Scientist: How does an antibody grip a largely helical surface where acidic and polar side chains lie among hydrophobic ones? That is the problem on the bacterial quinol monooxygenase YgiN.

The target is: MVKLAILAKLEAKPGKENELAELLINALPLVQQELGTVSWYALKLGPTTFGIFDTFESEESRQTHLSGKLVAALMSAADDLFEPEPSIELAEIIAFK

The starting Fv is: VH: EVQLVESGGGLVQPGGSLRLSCAASGYRFRWHPIHWVRQAPGKGLEWVGMILPVTGYTRFNPNFKDRFTISADTSKNTAYLQMNSLRAEDTAVYYCATGDHGDFGFAYWGQGTLVTVSS VL: DIQMTQSPSSLSASVGDRVTITCKSSQSLYDEDYKKDKLAWYQQKPGKAPKLLIYWASSLESGVPSRFSGSGSGTDFTLTISSLQPEDFATYYCQQQGPLDATFGQGTKVEIK

Colleague: It has to suit both chemistries at once. All structures and binding effects here are computed, not measured. Numbering runs sequentially along each chain, and the template is the best design so far.

Scientist: Take heavy-chain leucine 52 to tryptophan with histidine 101 to tryptophan. Which binds more strongly, variant or template?

Colleague: The template, by a wide predicted margin. Leu52 rests on target Leu66, while His101 grazes target Ala72. Two bulky rings may crowd the interface, but the variant has no reliable pose to confirm that.

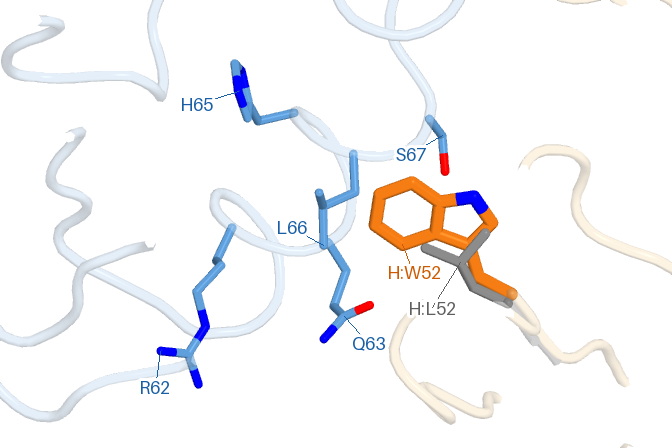
Heavy-chain leucine 52 to tryptophan, overlaid on the earlier pose near target Gln63 and Leu66, with the old side chain gray, the new orange and the target blue. These views use one predicted model apiece and draw its polar contacts as dashes; the description keeps to bonds found in a majority of the models.

Scientist: Heavy-chain glycine 105 to alanine with light-chain lysine 38 to arginine binds about like the template. True or false?

Colleague: False; it is predicted to bind better and becomes the template. Neither position holds a steady target contact before or after, but heavy-chain Phe104 now meets target Ser67 and Gly68. The effect may be indirect, perhaps through loop shape.

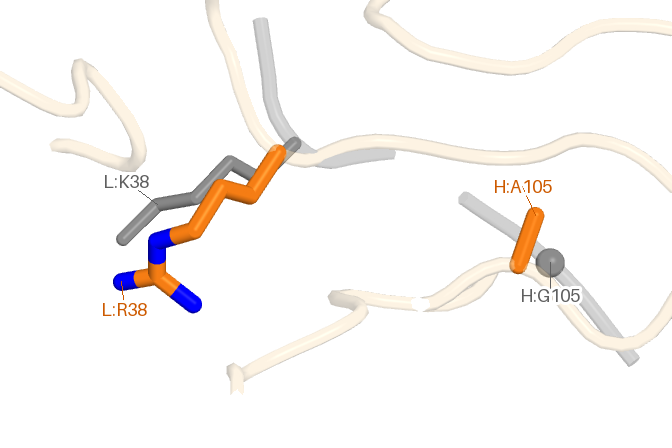
Heavy-chain glycine 105 to alanine and light-chain lysine 38 to arginine, with no target residue close enough to draw.

Scientist: Where does heavy-chain leucine 52 to isoleucine with tyrosine 57 to leucine stand?

Colleague: Far behind in the predictions, with its placement uncertain. In the template, Leu52 meets target Leu66 and Tyr57 lies against target Glu59 and Gln63. Both replacements are hydrophobic, so I suspect branching or the flat ring matters.

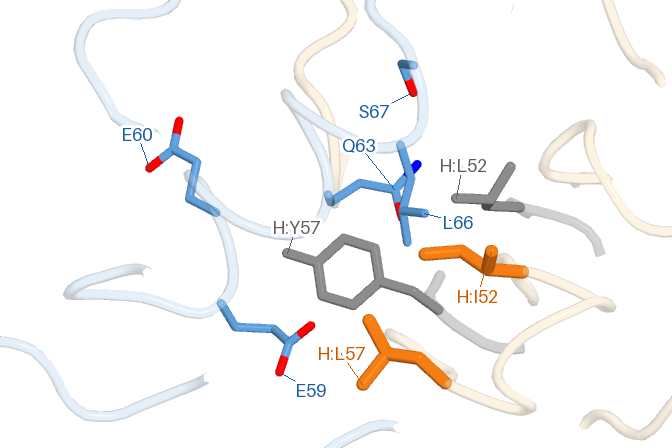
Heavy-chain leucine 52 to isoleucine and tyrosine 57 to leucine, near target Glu59, Gln63 and Leu66.

Scientist: Is heavy-chain threonine 55 to isoleucine with light-chain leucine 100 to lysine likely to hurt?

Colleague: Yes, predicted binding drops sharply, and no dependable pose emerges. Thr55 hydrogen-bonds to target Gln63 and touches target Leu90; isoleucine lacks the hydroxyl for that bond. Leu100 sits against target Glu60 and Gln63, so lysine might offer a charge pair, but the combination shows no benefit.

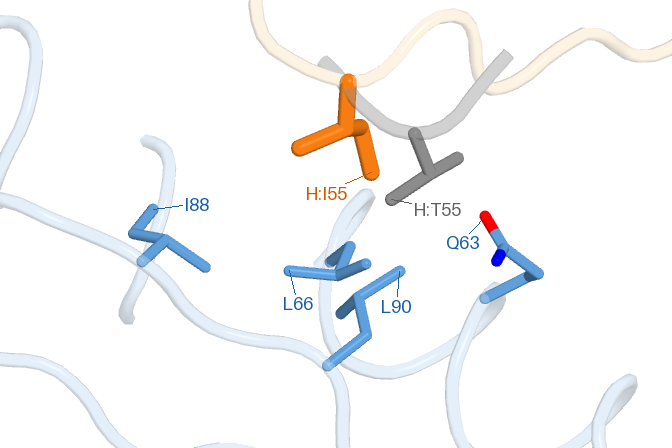
Heavy-chain threonine 55 to isoleucine, near target Gln63 and Leu90.

Scientist: Rank heavy-chain threonine 55 to glutamate with light-chain tyrosine 34 to histidine against the template.

Colleague: The template is predicted to be much stronger. Glutamate would put a charge beside hydrophobic target Leu90, and histidine offers less surface than Tyr34 lays against target Lys69. Either could matter, though the variant's pose is too uncertain to tell.

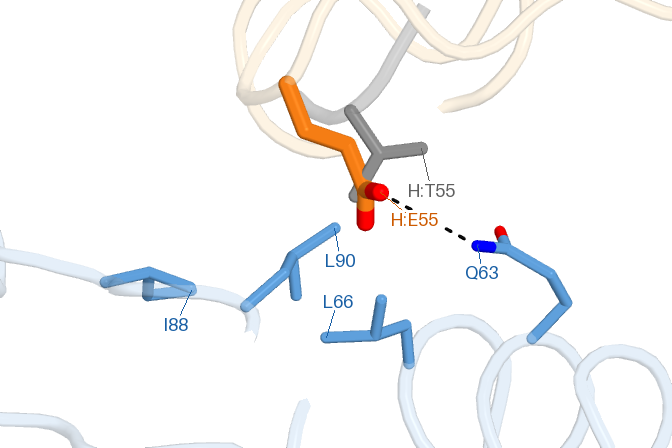
Heavy-chain threonine 55 to glutamate, near target Gln63, Ile88 and Leu90.

Scientist: Combine heavy-chain threonine 55 to lysine with light-chain proline 99 to histidine and leucine 100 to lysine. Is it true that binding stays about equal?

Colleague: No, it is computed to be far worse, without a trustworthy pose. The changes disturb Pro99 against target Thr64 and both residues flanking target Gln63. Position 55 may need something small and polar, but its replacements always come with other changes.

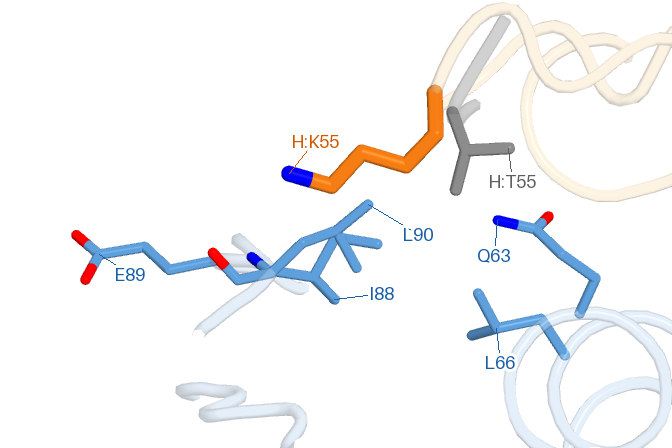
Heavy-chain threonine 55 to lysine, overlaid on the earlier pose near target Gln63 and Leu90.

Scientist: Where does heavy-chain arginine 30 to lysine with phenylalanine 106 to lysine fall?

Colleague: Level with the template in predicted binding, so it is not adopted. Arg30 forms a salt bridge with target Glu85, which Lys30 only brushes, and position 106 has no steady target contact either way. That bridge looks dispensable, perhaps because heavy-chain Arg28 also pairs with Glu85.

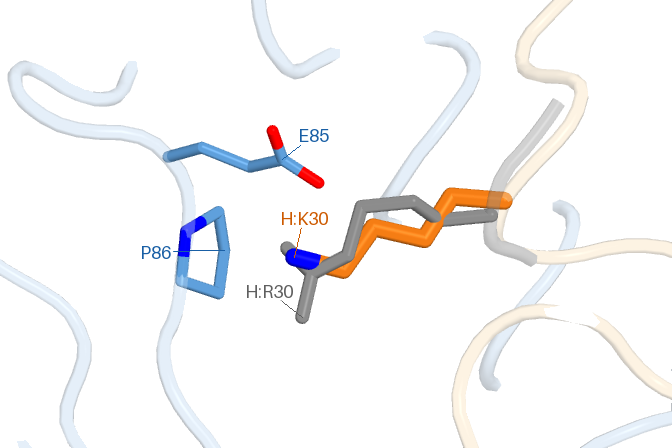
Heavy-chain arginine 30 to lysine, near target Glu85 and Pro86.

Scientist: Would heavy-chain glycine 102 to glutamine with light-chain aspartate 33 to asparagine harm the interaction?

Colleague: Yes, it likely does. Gly102 skims target Ser67, Gly68, Lys69 and Ala72, whereas Gln102 makes no lasting contact. Asn33 keeps the hydrogen bond to target Leu35's backbone and still meets target Glu34, but loses packing against Gln33 and Leu35. The looser fit at either position could explain it.

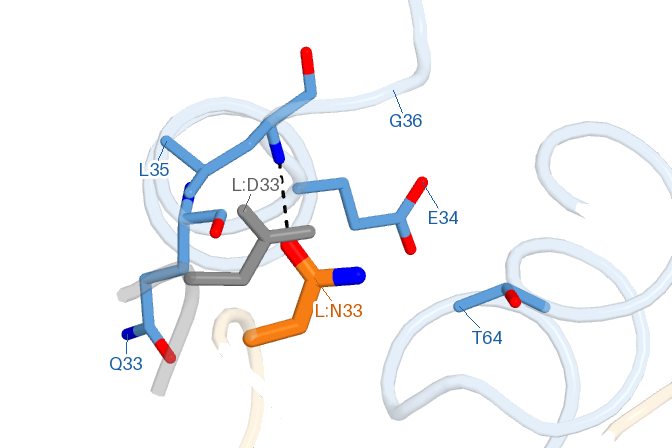
Light-chain aspartate 33 to asparagine, near target Gln33, Glu34 and Leu35.

Scientist: Which is stronger, the template or a variant with heavy-chain histidine 32 to glutamine and proline 33 to tyrosine, plus light-chain leucine 100 to phenylalanine?

Colleague: The predictions heavily favor the template. There, His32 meets target Ala72, Pro33 meets target Ser67, and Leu100 meets target Glu60 and Gln63. The new aromatic rings may not fit against this helical face, but no convincing pose is available to check.

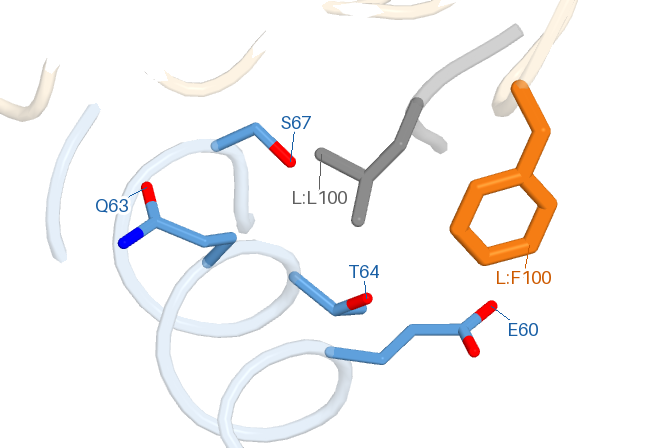
Light-chain leucine 100 to phenylalanine, near target Glu60, Gln63 and Thr64.

Scientist: Heavy-chain isoleucine 34 to methionine, glycine 102 to proline and phenylalanine 104 to glutamine leave binding about equal. True or false?

Colleague: False; predicted binding improves, and this becomes the template. Pro102 settles against target Gly68 and Lys69, which glycine only skimmed. Gln104 just grazes target Ser67, giving up phenylalanine's packing, and position 34 stays out of steady contact. Proline may stiffen the loop in a useful shape, though its share is not isolated.

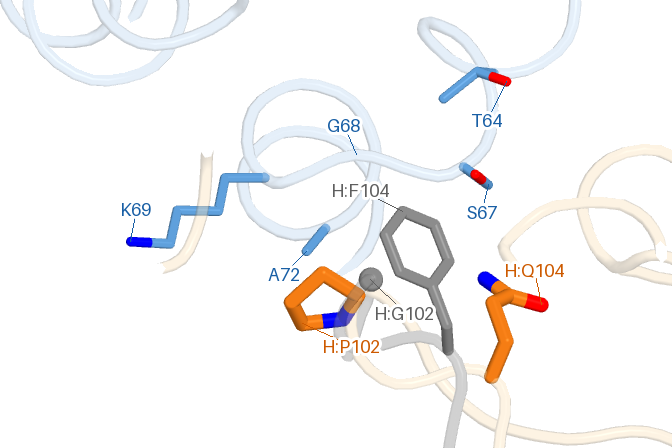
Heavy-chain glycine 102 to proline and phenylalanine 104 to glutamine, near target Ser67, Gly68 and Lys69.

Scientist: Where do heavy-chain tyrosine 57 to leucine and arginine 59 to valine, with light-chain aspartate 33 to glutamate, put us?

Colleague: Far behind, by prediction, and without a settled pose. Valine cannot keep Arg59's salt bridge to target Glu60, and the ring against target Glu59 and Gln63 goes too. Glutamate lengthens the side chain bonded to target Leu35's backbone. Stripping the acidic patch of its partners is a plausible cause.

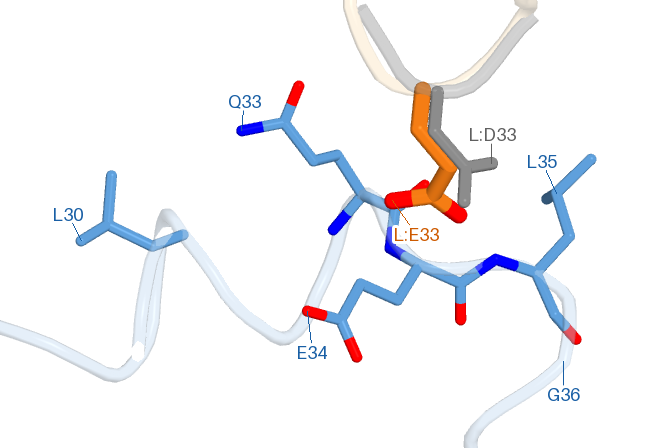
Light-chain aspartate 33 to glutamate, overlaid on the earlier pose near target Gln33, Glu34 and Leu35.

Scientist: Is heavy-chain arginine 28 to asparagine, with light-chain aspartate 33 to glutamate and leucine 100 to glycine, likely to hurt?

Colleague: Yes, the expected loss is large and the pose unresolved. Arg28 lies on target Met75 and forms salt bridges with target Asp79 and Glu85, which neutral asparagine cannot do. Glycine also removes the side chain resting on target Glu60 and Gln63.

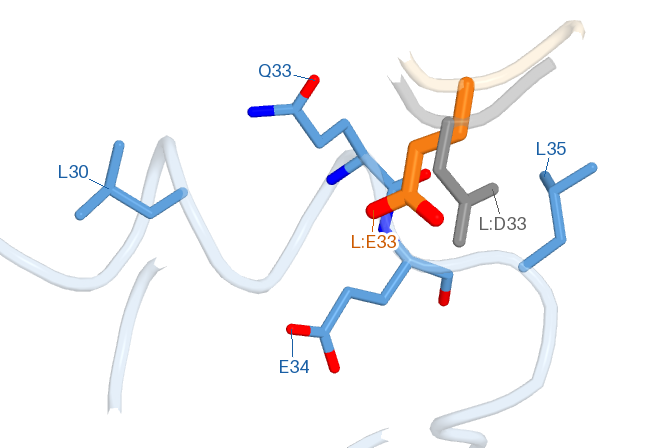
Light-chain aspartate 33 to glutamate, overlaid on the earlier pose beside target Leu30, Gln33 and Leu35.

Scientist: Now rank just heavy-chain arginine 28 to asparagine and light-chain aspartate 33 to glutamate against the template.

Colleague: The template is still predicted stronger, by less. Asn28 loses both salt bridges and hardly reaches target Met75. Glu33 keeps the backbone hydrogen bond and packs against target Gln33, Glu34 and Leu35, so the missing arginine is the likelier cause. This variant differs from the previous one only by retaining light-chain Leu100, implying that the leucine matters.

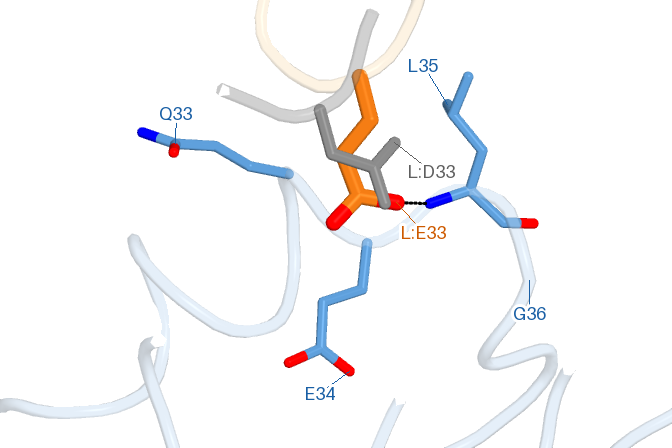
Light-chain aspartate 33 to glutamate, near target Gln33, Glu34 and Leu35.

Scientist: Heavy-chain arginine 30 to lysine with histidine 101 to methionine matches the template. True or false?

Colleague: False; it is modelled to bind better and becomes the template. Met101 keeps histidine's contacts with target Ser67 and Ala72 and also reaches target Met75, while light-chain Glu32 gains contact with target Leu35. Lys30 again gives up the bridge to target Glu85. A flexible, nonpolar side chain plausibly suits this patch, although methionine never appears as a lone change.

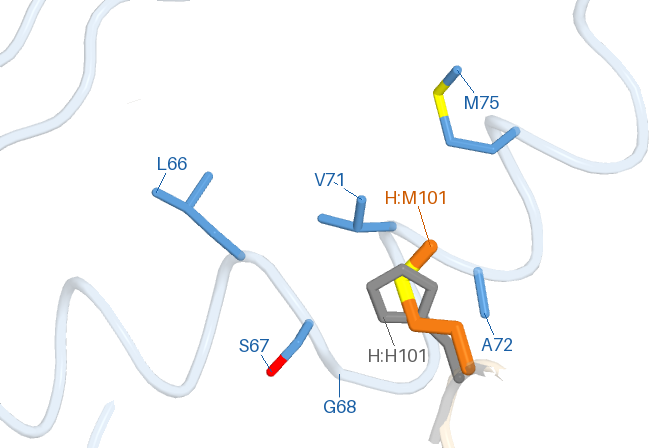
Heavy-chain histidine 101 to methionine, near target Ser67, Ala72 and Met75.

Scientist: Where does heavy-chain methionine 101 to phenylalanine and glutamine 104 to threonine, with light-chain proline 99 to glycine, stand?

Colleague: Far behind in predicted binding. Phe101 keeps methionine's contacts and adds target Leu66 and Val71. However, Thr104 loses the hydrogen bonds that Gln104 makes in this template to target Ser67's side chain and backbone, and Gly99 loses target Thr64. Those losses may outweigh the extra packing, or the ring may fit poorly.

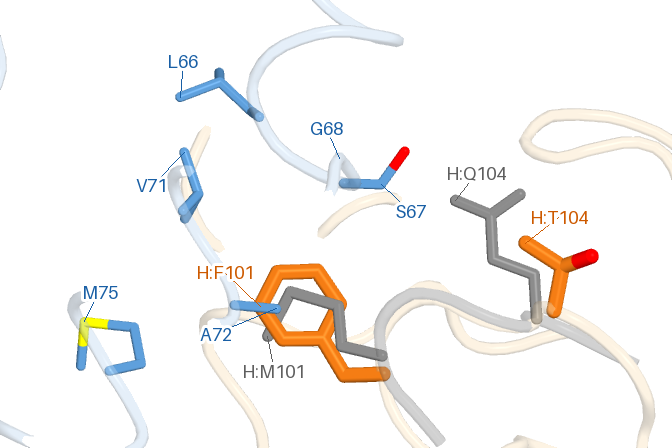
Heavy-chain methionine 101 to phenylalanine and glutamine 104 to threonine, near target Leu66, Ser67, Val71 and Met75.

Scientist: Which design is best overall?

Colleague: The one carrying heavy-chain Lys30, Met34, Met101, Pro102, Gln104 and Ala105, plus light-chain Arg38. It is predicted to bind far better than the start, with a confidently modelled interface.

Its sequence is: VH: EVQLVESGGGLVQPGGSLRLSCAASGYRFKWHPMHWVRQAPGKGLEWVGMILPVTGYTRFNPNFKDRFTISADTSKNTAYLQMNSLRAEDTAVYYCATGDMPDQAFAYWGQGTLVTVSS VL: DIQMTQSPSSLSASVGDRVTITCKSSQSLYDEDYKKDRLAWYQQKPGKAPKLLIYWASSLESGVPSRFSGSGSGTDFTLTISSLQPEDFATYYCQQQGPLDATFGQGTKVEIK

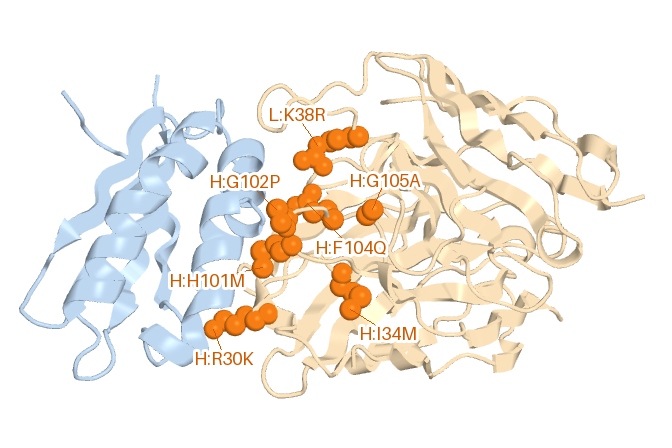
The whole final complex, with the target pale blue, the binder pale orange and side chains that differ from the start as orange spheres.

Scientist: So what does this target want from a binder?

Colleague: The predictions favor heavy-chain arginines at 28, for target Asp79 and Glu85, and at 59, for target Glu60. Around target Gln63 and Leu66, they favor heavy-chain Leu52, a small hydroxyl-bearing residue at 55 and an aromatic at 57, with light-chain Pro99 and Leu100 alongside. Along target Ser67 to Met75, they favor heavy-chain flexible, nonpolar Met101, compact Pro102 and hydrogen-bonding Gln104. Heavy-chain Trp31 and Val54 and light-chain Asp33 and Tyr34 complete the surface, though the first two are never varied.

Since changes come in groups, most single-position preferences are inferences. The predictions argue against adding bulky rings at close contacts, putting a charge at heavy-chain 55, removing the arginines at heavy-chain 28 and 59, or trimming light-chain 99 and 100 to glycine.